# Antibody Fv design against AT5g54940/MBG8_21

Target, AT5g54940/MBG8_21: MVELDIQIPSAYDPFAEAKDSDAPGAKENIHIRIQQRNGKKSLTTVQGLKKEYSYERILKDLKKDFCCNGNVVQDKELGKIIQLQGDQRKKVSQFLVQTGIAKKDQIKIHGF

Starting Fv, each chain numbered sequentially: VH: QVQLVQSGAEVKKPGASVKVSCKAFGYFSTMDQMHWVRQAPGQGLEWVGWIYPSLGLTNYAQKFQGRVTMTRDTSISTAYMELSRLRSDDTAVYYCARARILNGNSDIWGQGTMVTVSS VL: DIQMTQSPSSVSASVGDRVTIACRASESDDDFFNWYQQRPGKAPQLLIYAASTLHSGVPSRFSGSGSGTDFTLTINSLQPEDFATYYCQQSYEASYTFGGGTKLEIK

Computed backbone of the complex, before any changes:
């Protein structure tokens, strides 16, 4: 249990809902998604954080605070995306709000 | 195991500034958030704001926007609150209080710093 | 801005009594609703967090309940050390709001 797979399986597009939601890319929305992986723990992805934040520093705090593995990946359409091992959707949402990185109404949680 | 020790009492004139320090003894995590709360004599608790030292992020109550600055020096585990353009109604005990990210509450408090603003 | 209404502002009671303190919030997040005790001349101390969970070392005679916008703190069988001021507090959108406080006095 170890390294997160930085590639998302091609049969599942975890960002399809972001394209279908109201005003995709036109807002400051932050999308938190869950992806089930075959035979492995799920992944939580975080997309849409402001570019002036260091994703790597935020990831470091998330990994330490949540005691989980994680990675930053680059998507050519959506930019940098944080991946976390397990279902961290609630914890990530709380962290972003409690640190002022996001407001509650900016956060869209998917895959319930 | 964490203890917060604040700087000593201050007497200031209106228009001056005050800078209160809060030093953490024991474990001071990069995941800890430091809040500042004040209490005027005979009054209730009033939130001033917080700093998240790991990322340098701050959030101030609207009442204090433009007058308060919260900073930190992580090398000595110390947080600071500076309040400028002091007036007599800023007279209060100022507390620092540690919150762990995700908890939304302050579980460890400093002893308080009395700031008296009088001419 | 969150409004927090705490009642009563003061209460007189005797050792052994049961006391209930109420707090109403205009907006709510149950996960971040808390109670503090402040003894005279001392800093506040966390008593109950997440509406109903006792902080470490808090006696079981303290209990919290409520959800949404209405919350209560109950103290069963008051002890001499319980005569203090009690504050509710909520963190909502990363901002703290405190209730006005309830001073619990010996009768």
């Amino acid at each position: 249990m170890v390294e997160l797979d930085i590639q998302i399986p091609s049969a599942y597009d975890p960002f399809a809902e972001a394209k279908d939601s109201d005003a995709p890319g036109a807002k400051e929305n932050i999308h938190i998604r869950i992806q089930q992986r075959n035979g492995k723990k799920s992944l939580t992805t975080v997309q849409g954080l402001k570019k002036e934040y260091s994703y790597e520093r935020i990831l470091k705090d998330l990994k330490k605070d949540f005691c989980c593995n994680g990675n930053v990946v680059q998507d050519k359409e959506l930019g940098k995306i944080i991946q976390l091992q397990g279902d961290q959707r609630k914890k990530v949402s709380q962290f972003l709000v409690q640190t002022g990185i996001a407001k509650k109404d900016q956060i869209k949680i998917h895959g319930f | 195991q964490v203890q917060l020790v604040q700087s000593g009492a201050e007497v200031k004139k209106p228009g001056a500034s005050v800078k209160v320090s809060c030093k953490a003894f024991g474990y001071f995590s990069t995941m800890d958030q430091m809040h500042w709360v004040r209490q005027a004599p005979g009054q209730g608790l009033e939130w001033v704001g917080w700093i998240y030292p790991s990322l340098g992020l701050t959030n101030y109550a609207q009442k204090f926007q433009g007058r308060v600055t919260m900073t930190r020096d992580t090398s000595i585990s110390t947080a600071y609150m500076e309040l400028s353009r002091l007036r007599s109604d800023d007279t209060a005990v100022y507390y620092c209080a540690r919150a762990r990210i995700l908890n939304g509450n302050s579980d460890i408090w400093g002893q308080g710093t009395m700031v008296t603003v009088s001419s | 801005d969150i409004q927090m209404t705490q009642s009563p502002s003061s209460v007189s009671a005797s050792v052994g009594d049961r006391v209930t303190i109420a707090c109403r919030a205009s907006e709510s997040d149950d996960d971040f609703f808390n109670w503090y005790q402040q003894r005279p001349g001392k800093a506040p101390q966390l008593l109950i967090y997440a509406a109903s969970t006792l902080h470490s070392g808090v006696p079981s005679r303290f209990s919290g309940s409520g959800s949404g916008t209405d919350f209560t703190l109950t103290i069963n069988s008051l002890q001499p050390e319980d005569f203090a001021t009690y504050y509710c507090q909520q963190s909502y959108e990363a901002s703290y709001t405190f209730g006005g406080g309830t001073k619990l006095e010996i009768k």

All structures and outcomes here were predicted rather than measured, and real binding may differ.

## Heavy-chain loops at the target's helices

Heavy M31V was predicted to strengthen binding. Methionine had rested against target K64 and D65, whereas valine lay against D61 and K64, perhaps fitting this helix more compactly. Elsewhere, heavy L55 reached target I101 and the light A94 backbone hydrogen-bonded to target Q98, although light D29 lost its salt bridge to target K104 and heavy D32 came near the similarly charged target D65. The swap was kept.

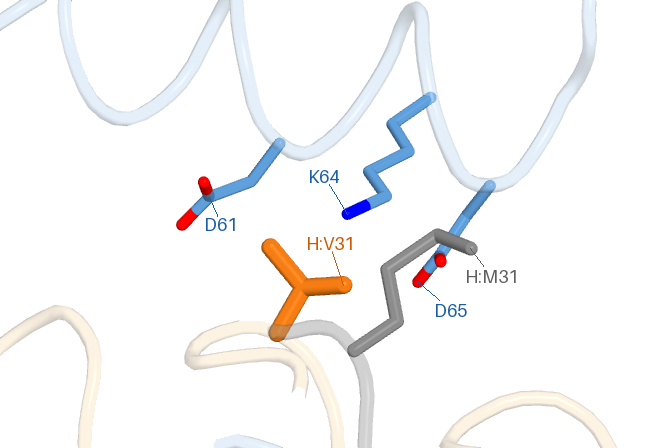
Heavy M31V beside target D61, K64 and D65, with the old side chain gray, the new one orange and target residues blue. The close-ups each come from a single predicted structure, whose polar contacts are dashed; only those that persist from model to model count as bonds in the text.

Heavy Y52L/I101Q brought a large predicted loss. Heavy Y52 had hydrogen-bonded to target D61 and touched T99, while heavy I101 had covered target F95 and T99. The mutant could not be placed reliably, and this pair alone could not separate the swaps' effects.

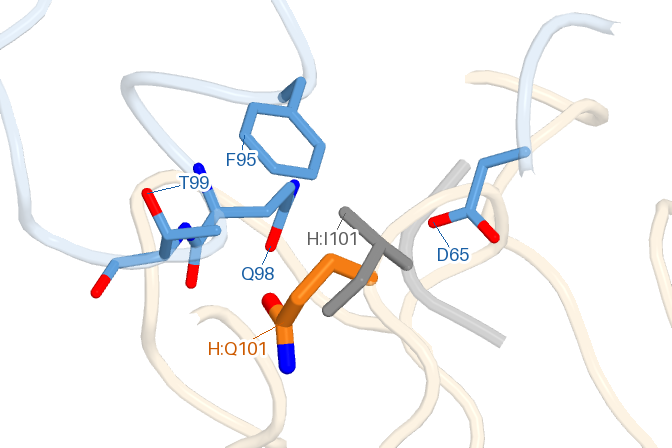
Heavy I101Q with target D65, F95, Q98 and T99.

Heavy I101F was predicted to impair binding. The ring still met target F95 but traded T99 for D65 and F66, while heavy V31 lost target K64 and heavy L102 lost target F95. Its bulk may have disturbed neighbouring contacts.

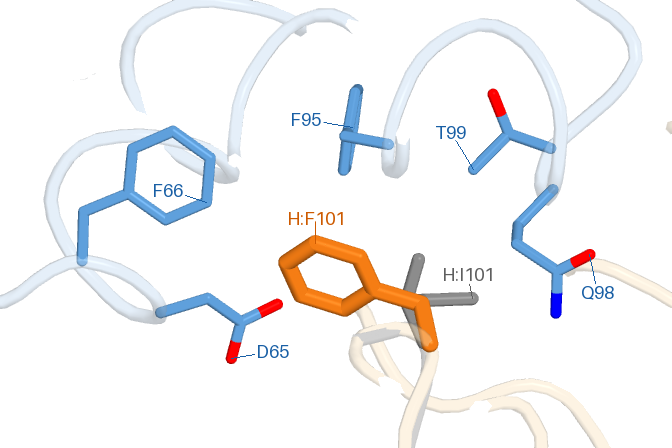
Heavy I101F with target D65, F66, F95, Q98 and T99.

## Heavy CDR2 near target I101

For heavy L55D, the predicted effect was strongly negative. Leucine had leaned on target R57 and I101, and no dependable pose emerged with aspartate. Although an acid could pair with arginine, this spot probably needed leucine's nonpolar surface more.

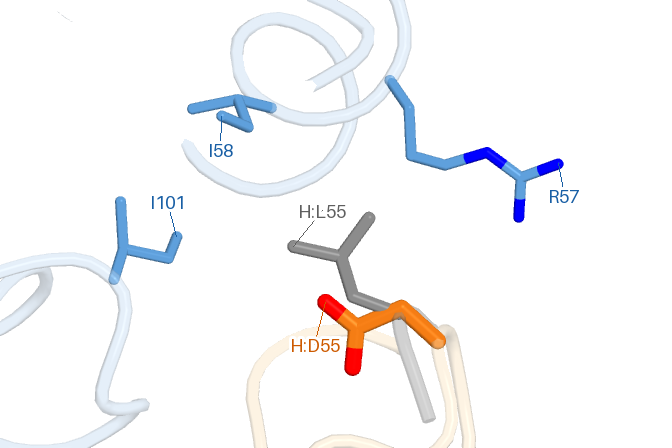
Heavy L55D, overlaid on the earlier pose, with target R57, I58 and I101.

Heavy L57H was predicted to weaken binding greatly. Histidine retained leucine's contact with target I101, added Y53 and hydrogen-bonded to the T99 backbone. However, heavy L102 lost target F95, and light S91 lost its hydrogen bond to target Q98. Those losses, or the cost of burying a polar ring, may have outweighed the additions.

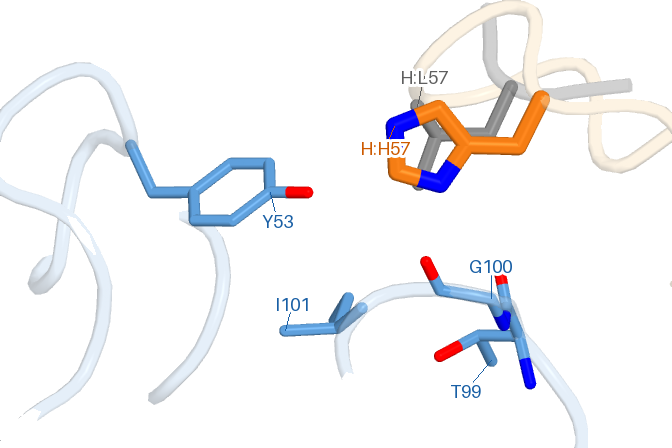
Heavy L57H with target Y53, T99, G100 and I101.

## Both chains around target Q98 and T99

Heavy Q33S/G56N gave a predicted loss. Serine gave up glutamine's hydrogen bond to the target Q98 backbone and made no lasting contact, while heavy position 56 had none before or after. Heavy L55 and L102 also changed partners. A shorter side chain at 33 may have left a gap, but neither swap was tested alone.

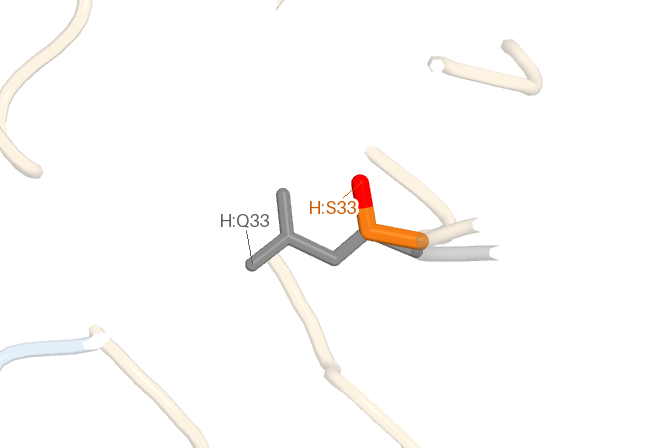
Heavy Q33S, with the old binder overlaid on the new pose and no target residue near enough to draw.

Heavy I101E with light A94M was predicted to impair binding severely. Isoleucine had contacted target F95 and T99, and alanine had sat against target Q98, bonding to it through the backbone. The mutant's placement was uncertain. A charge beside target F95, crowding at Q98, or both could have been responsible.

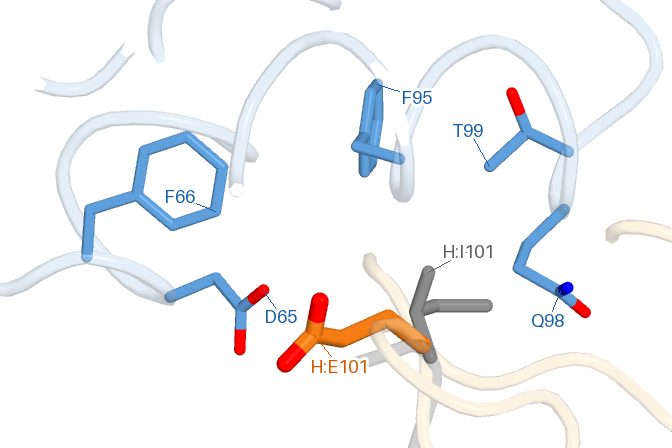
Heavy I101E with target D65, F66, F95, Q98 and T99.

Heavy Y52L on its own produced a large predicted loss, with no trustworthy pose. Leucine lacked both the hydroxyl that had bonded to target D61 and the ring that had met T99. This swap could therefore have accounted for the earlier heavy Y52L/I101Q result, leaving the effect of I101Q unknown.

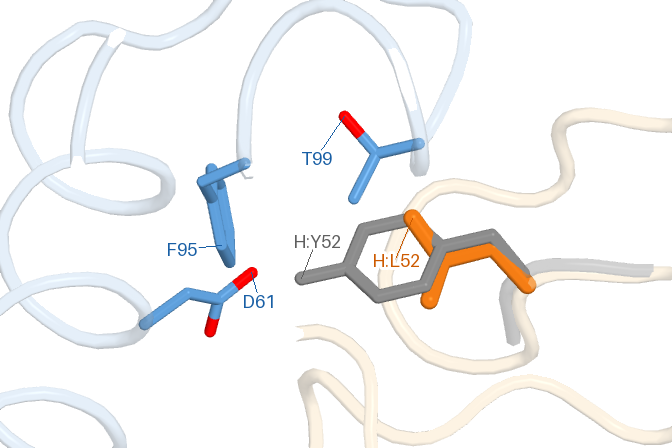
Heavy Y52L, overlaid on the earlier pose, with target D61, F95 and T99.

Heavy Q33L was predicted to improve binding and joined heavy M31V in the best design so far. Leucine surrendered the hydrogen bond to the target Q98 backbone and only grazed Q98 and T99. Nearby, heavy Y52, S54 and L55 gained contacts with target I101, R57 and Y53, respectively. The bond was evidently dispensable, and leucine may have helped seat CDR2 by filling space that serine could not.

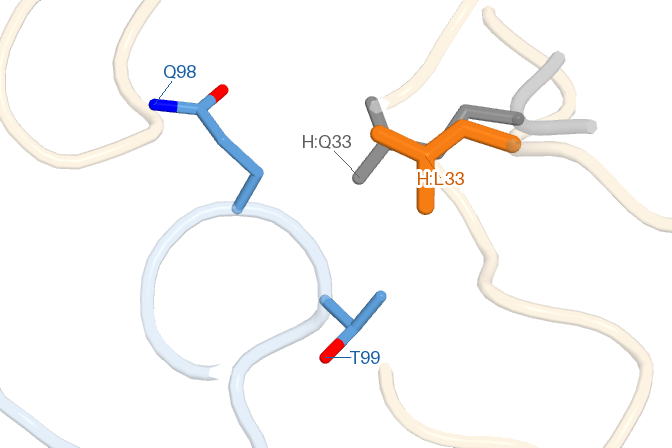
Heavy Q33L with target Q98 and T99.

Light Y96T left predicted binding about the same and was not kept. Tyrosine's hydrogen bond to target Q98 disappeared, and threonine made no stable contact. The light E93 backbone bonded to that glutamine instead, possibly compensating.

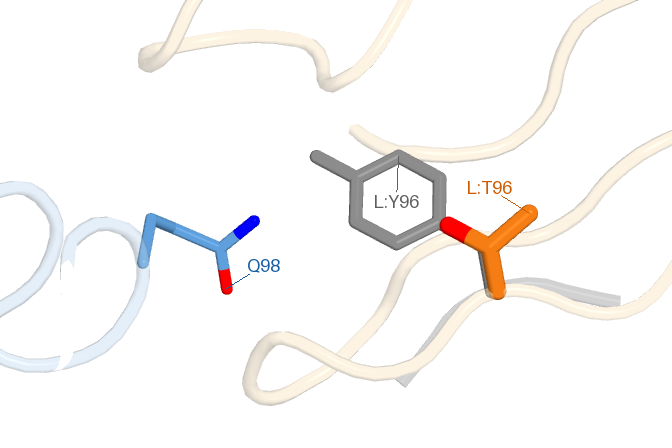
Light Y96T with target Q98.

The predicted effect of heavy I101P was neutral, so isoleucine stayed. Proline touched the same target residues, F95 and T99, suggesting that a compact nonpolar side chain sufficed where phenylalanine had fitted less well.

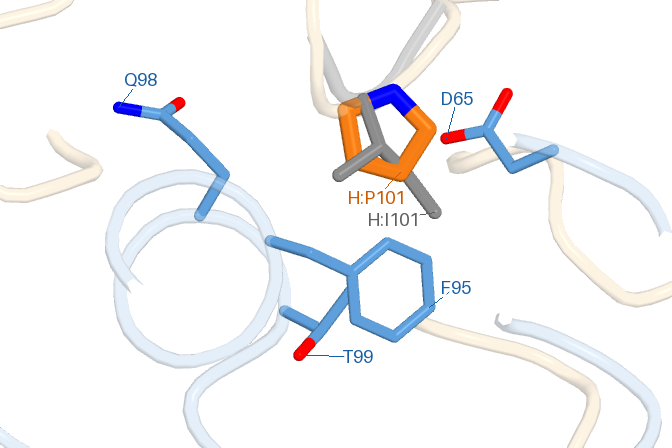
Heavy I101P with target D65, F95, Q98 and T99.

## Heavy CDR2 near target D61

Heavy Y52D was predicted to weaken binding sharply. Tyrosine had bonded to target D61 and lain against T99 and I101, whereas the mutant could not be positioned with confidence. Aspartate removed the ring and may also have been repelled by target D61.

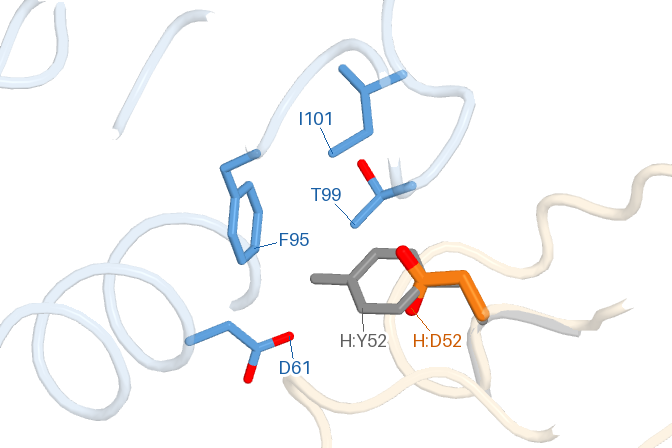
Heavy Y52D, overlaid on the earlier pose, with target D61, F95, T99 and I101.

Heavy S54R with light S91V led to a large predicted loss. Arginine stayed against target R57 and replaced serine's hydrogen bond to D61 with a salt bridge, but approached the positive K60. Valine lost light S91's hydrogen bond to target Q98 and scarcely reached it. Either the repulsion or the missing bond could have outweighed the salt bridge.

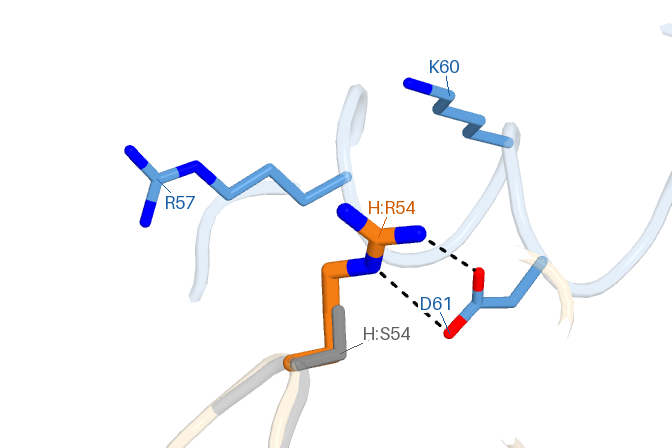
Heavy S54R with target R57, K60 and D61.

Heavy P53D/D107G yielded a predicted gain, and both swaps entered the best design so far. Neither position made steady contact with the target before or after, so the effect was presumably indirect, perhaps through loop shape. Heavy V31 gained contacts with target D65 and F95, including a backbone hydrogen bond to D65, and heavy D32 no longer sat close to that acid. Neither swap could be credited alone.

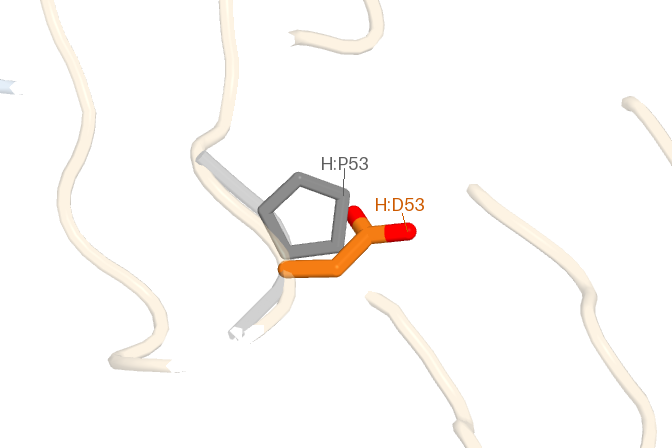
Heavy P53D, with no target residue near enough to draw.

## Heavy CDR1 beside target K64

Heavy T30Q made little predicted difference and was set aside. Both side chains only brushed target K64 and D65. Gains elsewhere, such as heavy L102 reaching target F95, may have offset losses, such as heavy V31 leaving it.

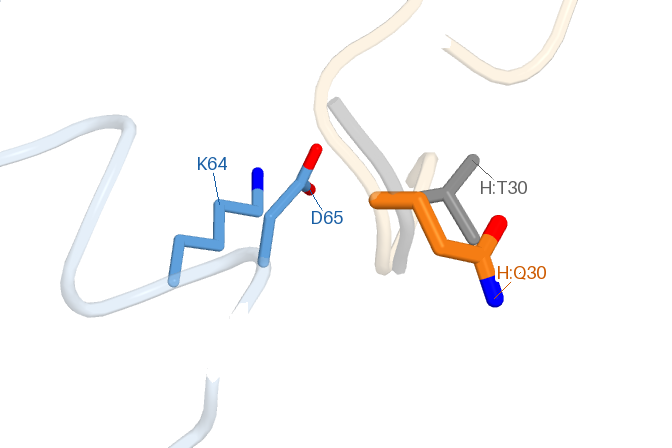
Heavy T30Q with target K64 and D65.

With heavy F28T, predicted binding was essentially unchanged, and phenylalanine remained. Both residues hydrogen-bonded to target K64 through the backbone, which probably explained why the side chain mattered little.

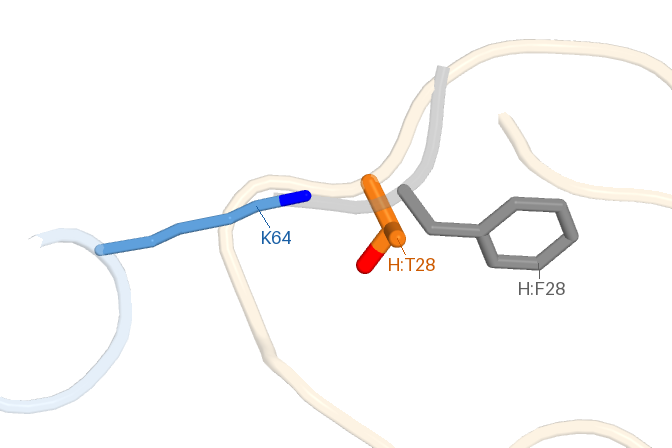
Heavy F28T with target K64.

## The whole interface

The best design overall carried heavy M31V/Q33L/P53D/D107G and an unchanged light chain. It showed a large predicted gain over the start, with a confidently modelled interface.

Final Fv: VH: QVQLVQSGAEVKKPGASVKVSCKAFGYFSTVDLMHWVRQAPGQGLEWVGWIYDSLGLTNYAQKFQGRVTMTRDTSISTAYMELSRLRSDDTAVYYCARARILNGNSGIWGQGTMVTVSS VL: DIQMTQSPSSVSASVGDRVTIACRASESDDDFFNWYQQRPGKAPQLLIYAASTLHSGVPSRFSGSGSGTDFTLTINSLQPEDFATYYCQQSYEASYTFGGGTKLEIK

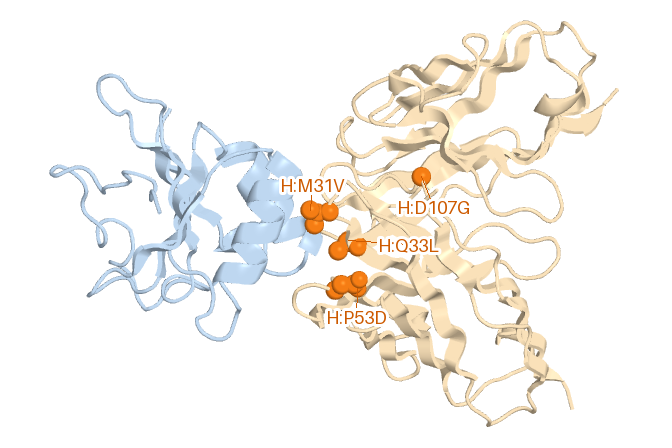
The final complex, with the target pale blue, the binder pale orange and side chains that differ from the start as orange spheres.

The predictions favored nonpolar cover over target F95, T99 and I101, bordered by hydrogen bonds. The clearest preference was for tyrosine at heavy 52, which touched that patch while bonding to target D61. Leucines suited heavy 33, 55 and 57, valine suited heavy 31, and isoleucine or proline suited heavy 101. Small hydrogen-bonding side chains at heavy 54 and light 91 engaged target D61 and Q98, respectively, though they were only changed together. Heavy W50 and L102 and light F32 added packing, and light D31 paired with target K90, but none was varied. Heavy 28 and 30 and light 96 each tolerated the swap tried.

The predictions argued against acids at heavy 52 or 55, leucine at heavy 52, histidine at heavy 57 and aromatic bulk at heavy 101. They favored preserving the fit of the loops over simply adding polar contacts, since mutants with a new hydrogen bond or salt bridge could still show a large predicted loss.